Engineer: The target is the bacterial Stage V sporulation protein S. Its site combines helices, strand residues and adjoining loops, and the binder is a 94-residue minibinder.

Target sequence: MEVLKVSAQSQPKMVAGALAAILRGKSTAELQAVGAAAVNQAIKAIAITRGFVAPNGIDIVTVPAFSSINIDGEERTAIKFLVEPR

Starting design: SSEEIIALARELVRVIRNSPEDKEKVQEVDQEIIQAMVDGDLEKLIEILERLAERLSGKAGELLKKILEKLREMEGPEAVLYDVAGMIIEIAAQ

Predicted structure:
């Protein structure tokens, strides 16, 4: 399983490119996003990825969950998105 | 040309696929490659691939070094670099 750390500054298309490569390699991925803006970019990236991998016959699902992470000594709540083929 | 670089990348992938030792070396850096792609940090991506080229055995290392040399000579190499990185991640994920 591969981990992608998504930020508010991430470009959904670039994230989607990396995610598509992982899925074409027959693996799963987890996107990690802290804050509403990063969550928005992560979901957009997953949506774009559906189009990138459809020609390969790959259909994907995502399962969001809460996660806790430590940033600069401060514990923050994150959203993680497990992405896998169905 | 971009076609020449992609042909070299296909050969690189073929060599790595047939070399468990080289596949393991790619897997050691695949997270760094992925995160550089996610961040859109092309300079970092090149640095990671240069380091990988020094660790790969024989033919694989030579192919990756040649790819990187051709990318440096190319005008606007960003899309081709991303394609090459994606092909490497695909083999590492298998």
């Amino acid at each position: 399983m591969e981990v992608l750390k998504v930020s508010a500054q991430s470009q959904p298309k670039m994230v989607a490119g990396a995610l598509a490569a992982i899925l074409r390699g027959k693996s799963t991925a987890e996107l990690q996003a802290v804050g509403a803006a990063a969550v928005n970019q992560a979901i957009k990236a997953i949506a774009i990825t559906r189009g990138f991998v459809a020609p390969n016959g790959i259909d994907i699902v995502t399962v969001p969950a809460f996660s806790s992470i430590n940033i600069d000594g401060e514990e923050r709540t994150a959203i993680k998105f497990l992405v896998e083929p169905r | 040309s971009s076609e020449e670089i992609i042909a070299l990348a296909r050969e690189l992938v073929r060599v790595i696929r047939n070399s468990p030792e080289d596949k393991e070396k790619v897997q050691e850096v695949d997270q760094e490659i992925i995160q550089a792609m996610v961040d859109g940090d092309l300079e970092k991506l090149i640095e990671i691939l240069e380091r990988l080229a020094e660790r790969l055995s024989g033919k694989a290392g030579e192919l990756l070094k040649k790819i990187l040399e051709k990318l440096r000579e190319m005008e606007g190499p960003e899309a081709v670099l991303y394609d090459v990185a994606g092909m490497i991640i695909e083999i590492a994920a298998q």

How do they meet?

Analyst: Every structure and outcome here is computed, not measured. Binder helix 2 lies along the target's strand from E2 to K5 and reaches its helical residues V15, A18 and I22. Binder helix 5 covers the target's M14, A21, R24 and G25. Each design edits the best binder so far, the incumbent.

Engineer: Do Q27R and D30E cost us anything in binding?

Analyst: No, predicted binding improves, and this design becomes the incumbent. Both edits sit in helix 2. Position 27 has no stable target contact before or after, and position 30 still holds a negative charge near the target's negative E2. The contacts don't explain the gain.

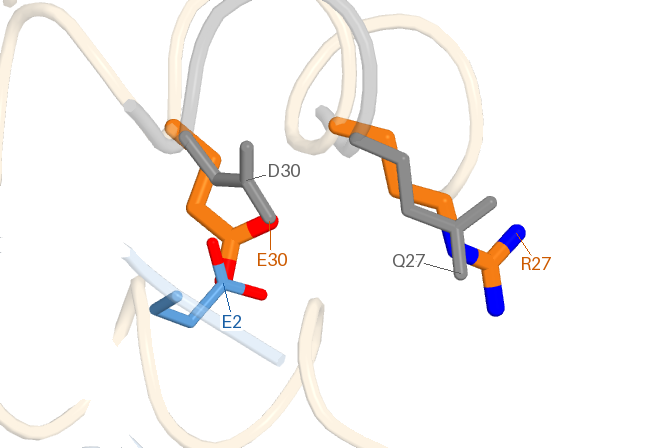
D30E and Q27R with target E2, showing old side chains in gray, new ones in orange and target residues in blue. These views use one predicted model apiece and draw its polar contacts as dashes; the text counts only contacts that most of the models share.

Engineer: With V38M and A93N, would you call the binder stronger or weaker?

Analyst: Much weaker, by prediction. In the incumbent, V38 rests against target L4 and A93 against target G25. The variant has no reliable bound structure. Both replacements are larger, so crowding is plausible at either spot.

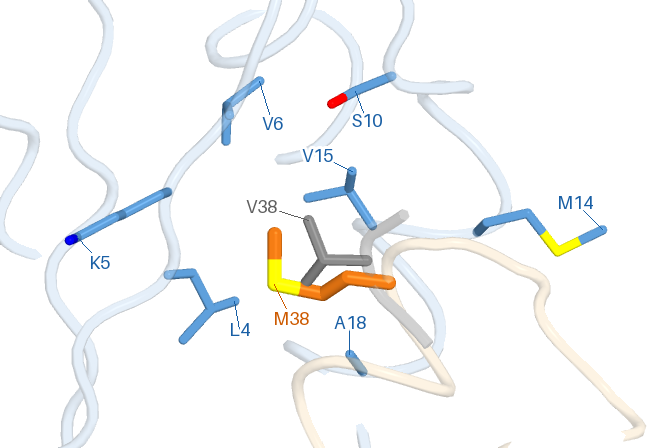
V38M among target residues including L4, V6 and V15.

Engineer: Give me a call on Q35Y with Q94T: keep, cut, or indifferent?

Analyst: Cut; modelled binding worsens sharply. Binder Q35 lies against target K5 and hydrogen-bonds to its backbone, while the terminal Q94 meets target G25. The variant can't be placed confidently. Tyrosine may not reproduce the amide's bond, but the edits aren't separated.

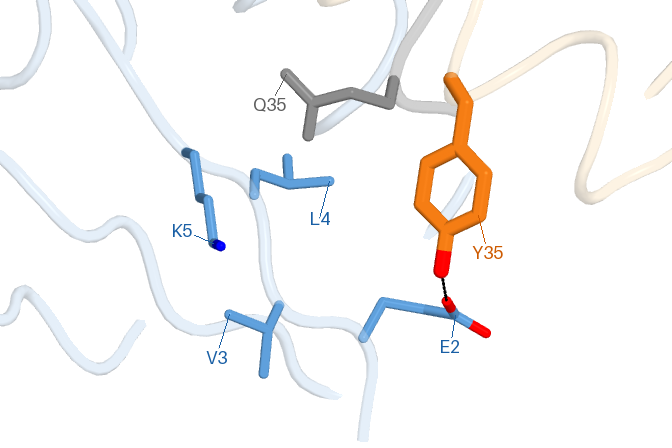
Q35Y beside target E2, V3, L4 and K5.

Engineer: What is the impact of I89F and Q94H on binding strength?

Analyst: Predicted strength falls steeply. I89, in helix 5, fits against target A21 and I22, and Q94 against target G25. No dependable arrangement emerges afterward. A rigid phenyl ring may be too bulky for that patch, though the histidine could contribute.

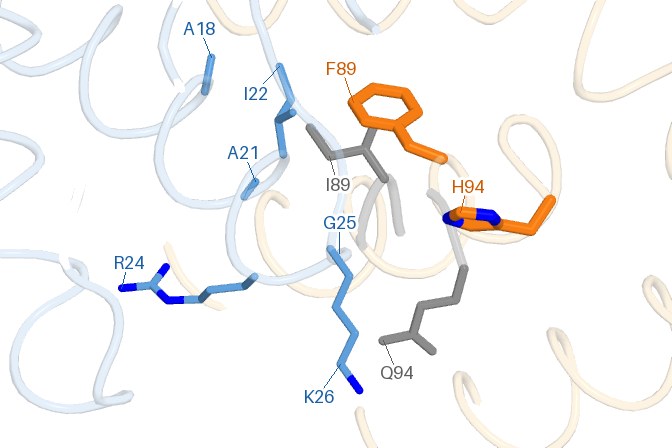
I89F and Q94H near target A21, I22 and G25.

Engineer: How should I34Q rank against the incumbent?

Analyst: Far below it in predicted binding. Binder I34 touches target E2, L4 and I22, spanning strand and helix, and with glutamine the binding mode becomes uncertain. As this is a lone edit, I infer that a polar amide suits that largely hydrophobic spot poorly.

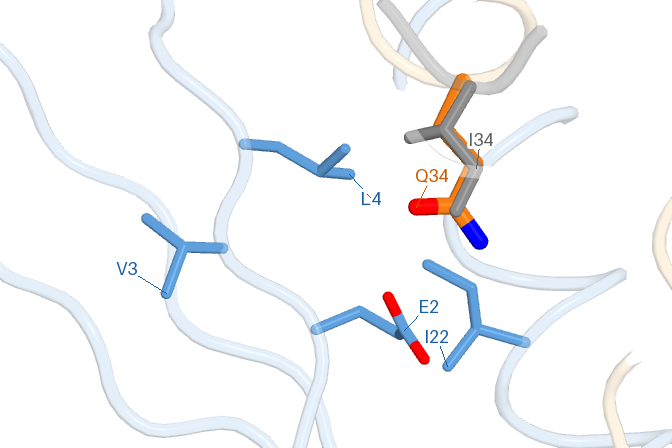
I34Q with target E2, V3, L4 and I22.

Engineer: Is Q31Y with A93S worth pursuing?

Analyst: No, it is expected to bind far worse. In the incumbent, Q31 only brushes target E2 and V3, and A93 sits on target G25. The new contacts are unresolved. An aromatic ring by the strand or a hydroxyl at a close contact could be responsible.

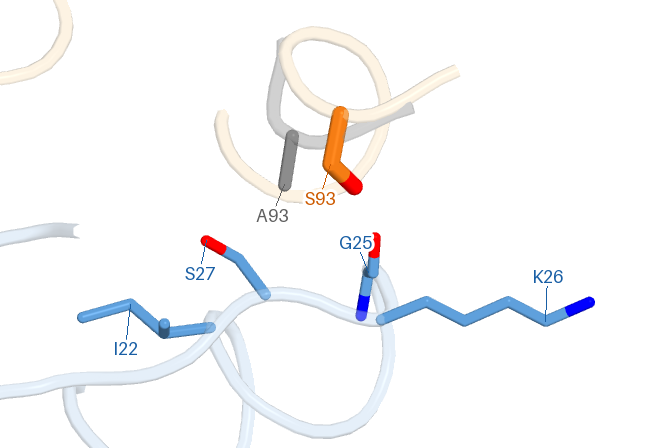
A93S, overlaid on the incumbent's pose, near target I22, G25 and S27.

Engineer: Do E30H and G86L cost us any binding?

Analyst: Yes, predicted binding drops. H30 replaces a like-charge pairing with a hydrogen bond to target E2. In helix 5, G86 grazes target A21, whereas L86 presses on target G17. Binder V38 gains a backbone hydrogen bond to target S10, but binder M37 loses target A18. Leucine's bulk may shift how the helices sit.

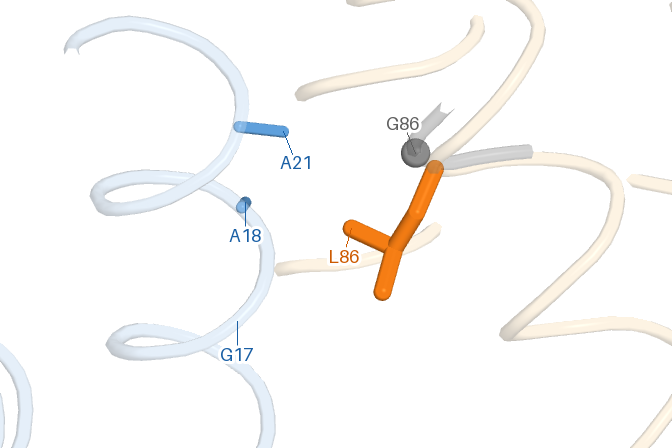
G86L facing target G17, A18 and A21.

Engineer: Would E30D make a stronger or weaker binder?

Analyst: Neither; the prediction is comparable, so the incumbent stays. Either acid puts a negative charge beside target E2. This design differs from the start only by Q27R, which suggests that edit supplies the earlier gain despite lacking a stable contact.

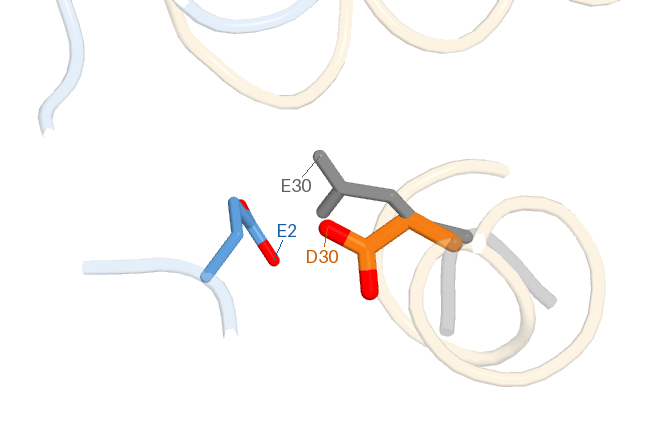
E30D next to target E2.

Engineer: Keep, cut, or indifferent on E30H with G86V?

Analyst: Indifferent; computed binding is flat, and neither edit carries forward. H30 touches and hydrogen-bonds to target E2, and V86 settles on target A21. Binder V38 adds contacts with target V6 and S10, and binder E90 forms a salt bridge with target R24. Those additions bring no net gain, but with H30 common to both designs, valine fares better than leucine at 86.

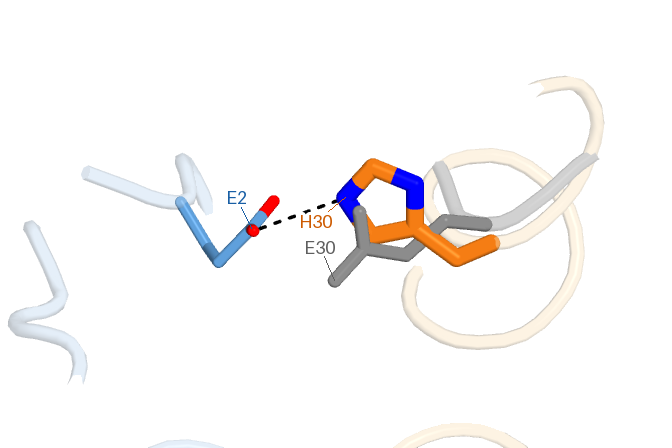
E30H next to target E2.

Engineer: How do E30H and E90I affect binding strength?

Analyst: It decreases greatly in the model, leaving no trustworthy complex. The incumbent's E30 is near target E2, and its E90 lies against target A21 and R24. Since H30 also appears in a design that holds level, suspicion falls on E90I, which removes an acid beside a positive arginine.

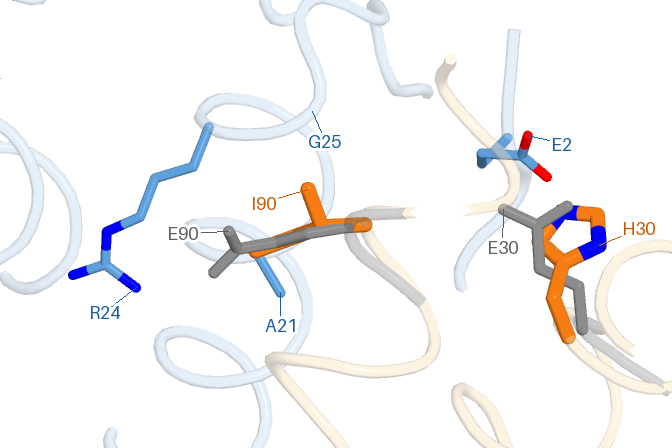
E90I and E30H, overlaid on the incumbent's pose, with target E2, A21 and R24.

Engineer: Where does E30K rank against the incumbent?

Analyst: Above it in predicted binding, making this the new incumbent, with R27 retained. Where glutamate faces a like charge, lysine lies along target E2 and forms a salt bridge with it. Turning repulsion into attraction is the likely reason.

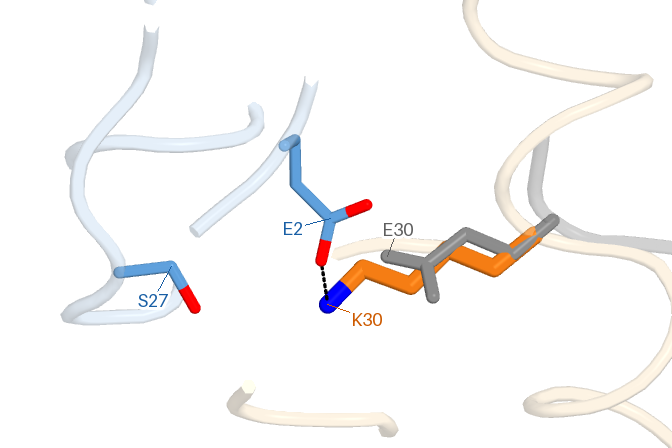
E30K with target E2 and S27.

Engineer: Is Q35F with E90P worth pursuing for binding?

Analyst: No, its predicted binding is far worse, and its placement is unclear. Phenylalanine lacks the amide that Q35 bonds to the backbone of target K5. Proline replaces the side chain lying on target A21 and R24, and may distort helix 5. Either could hurt.

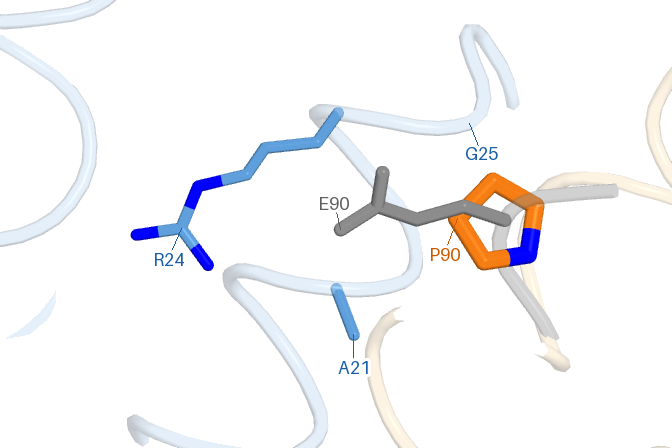
E90P, overlaid on the incumbent's pose, near target A21, R24 and G25.

Engineer: Does V38L cost us anything?

Analyst: Yes, a great deal of predicted binding. Binder V38 nestles against target L4, while the leucine variant finds no convincing fit. Leucine is also hydrophobic, but it is longer and branches farther from the backbone, so shape appears to matter here.

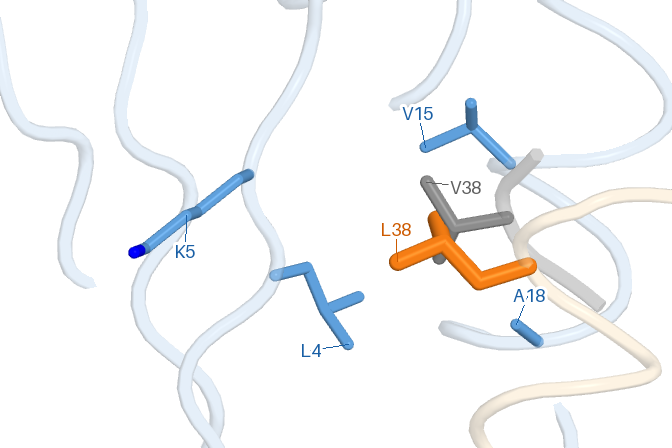
V38L among target L4, K5, V15 and A18.

Engineer: Stronger or weaker with I34L and Q35Y?

Analyst: Much weaker, as modelled. L34 keeps target E2 and I22 but trades L4 for A18. Y35 gives up target K5 and only skims V3. Binder Q31 loses its bond to the backbone of target V3, and binder E90 leaves target A21, though binder E78 reaches target M14. Together, the edits seem to loosen the hold on the strand.

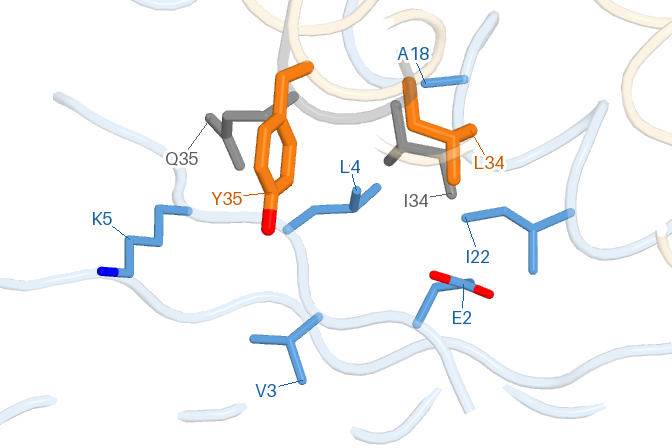
I34L and Q35Y with target V3, L4, K5, A18 and I22.

Engineer: What's your call on I34T with E90L?

Analyst: Cut; expected binding is far poorer, with no well-defined complex. Threonine offers less hydrophobic surface than I34 presents to target L4 and I22, and leucine removes the negative charge beside target R24. Their shares of the loss can't be separated.

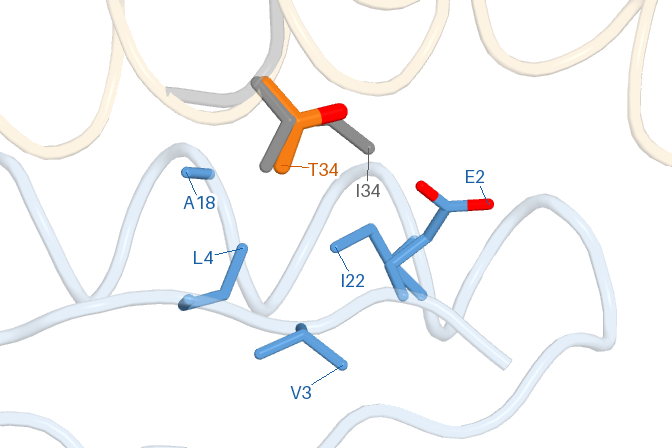
I34T near target E2, L4 and I22.

Engineer: What do V38I and A93K do to binding strength?

Analyst: They reduce it sharply in the prediction. I38 retains target L4 and adds V15, while K93 loses alanine's contact with target G25 and finds no lasting partner. Lysine may be too long for that close approach, but isoleucine's extra bulk could also be at fault.

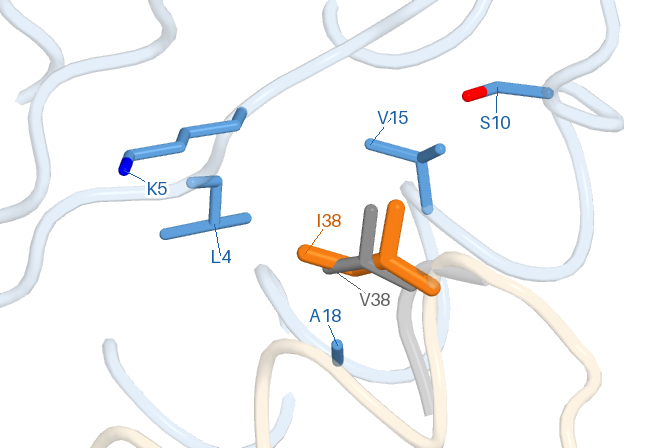
V38I among target residues including L4, S10 and V15.

Engineer: How does M37G with Q94H rank?

Analyst: Far below the incumbent in computed binding, and its bound position is uncertain. Binder M37 covers target A18, while Q94 now hardly reaches target G25. Glycine removes a packing side chain and tends to destabilize helices, making it the likelier cause, though it isn't isolated.

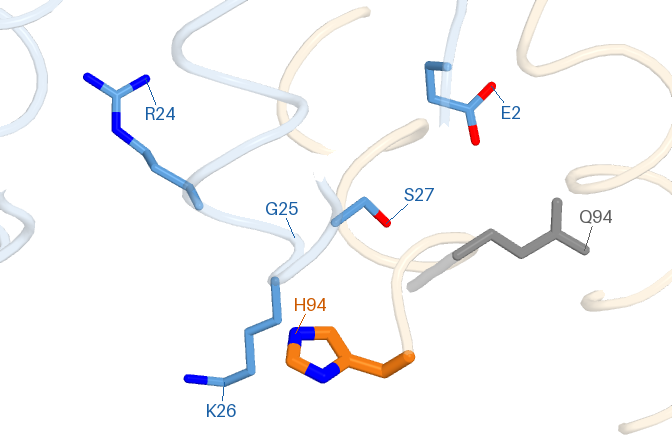
Q94H, overlaid on the incumbent's pose, near target R24, G25 and K26.

Engineer: Should we pursue Q35E with G86V?

Analyst: No, it is predicted to bind far worse, without a settled pose. G86 only grazes target A21, and valine there is tolerated alongside H30, so I suspect Q35E. Glutamate resembles glutamine in shape but, when charged, cannot donate a hydrogen bond, which may matter at the backbone of target K5.

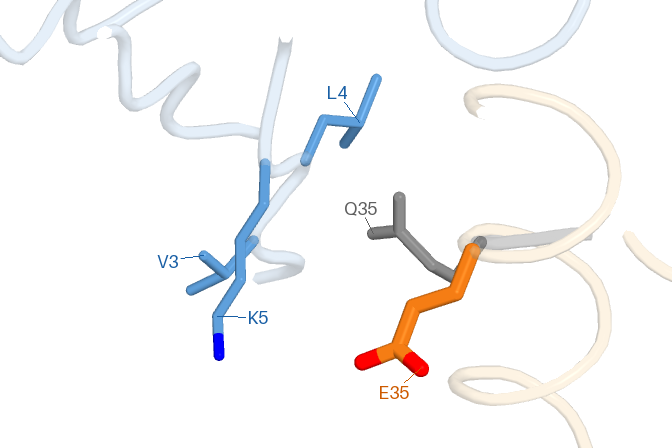
Q35E beside target V3, L4 and K5.

Engineer: Is there a binding cost to D22E with Y82A?

Analyst: No, predicted binding improves greatly, and both edits are kept. Position 22, in helix 2, has no stable target contact either way. In helix 5, A82 touches target M14, as tyrosine does. Binder M37 now reaches M14 too, and binder V38 gains packing with target V6 and a backbone hydrogen bond to target S10. Removing the ring may let the binder seat more closely, though D22E could contribute.

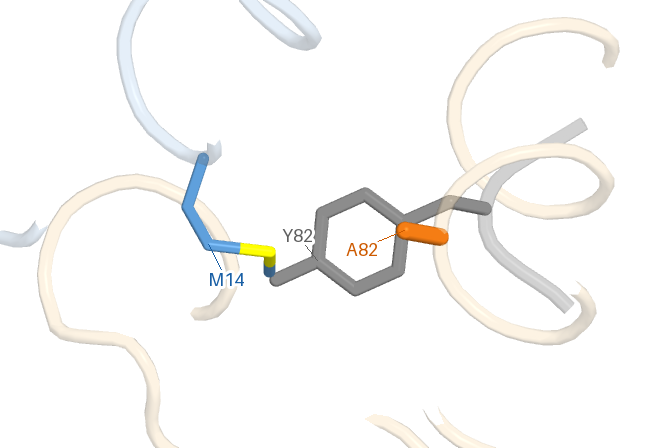
Y82A beside target M14.

Engineer: Which design is best overall?

Analyst: That one, carrying D22E, Q27R, D30K and Y82A relative to the start. It is predicted to bind far better than the starting design, with a confidently modelled interface.

Final design: SSEEIIALARELVRVIRNSPEEKEKVREVKQEIIQAMVDGDLEKLIEILERLAERLSGKAGELLKKILEKLREMEGPEAVLADVAGMIIEIAAQ

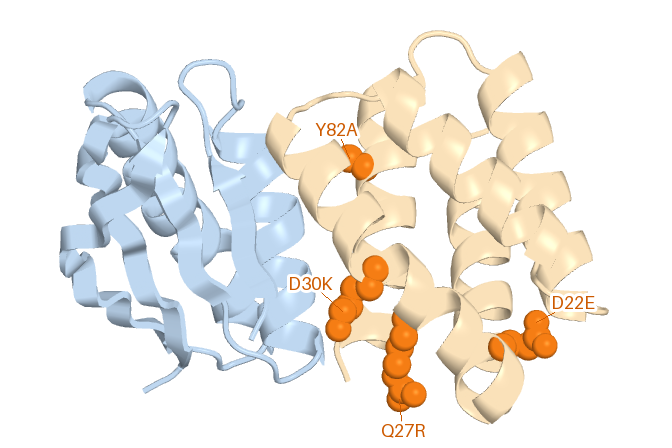
The whole final complex, with the target pale blue, the binder pale orange and side chains that differ from the start as orange spheres.

Engineer: So what does this target want from a binder?

Analyst: Along the target's strand, the predictions favor a positive K30 opposite target E2, with glutamines at binder positions 31 and 35 bonding to the backbone of target V3 and K5. Between strand and helix, they favor closely fitted hydrophobic side chains: I34 on target L4 and I22, M37 on target M14, G17 and A18, and V38 on target L4, V6 and V15.

On binder helix 5, they favor I89 against target A18, A21 and I22, E90 beside target R24, and small alanines at 82 and 93, facing target M14 and G25. The evidence for those positions and for M37 comes from paired edits, so it is less certain. R27 also seems helpful, for no reason the contacts reveal.

The predictions argue most directly against an acid at binder position 30, a polar amide at 34 and the longer leucine at 38. Every design replacing Q35 or E90 also fares far worse in the models, although always with a second edit.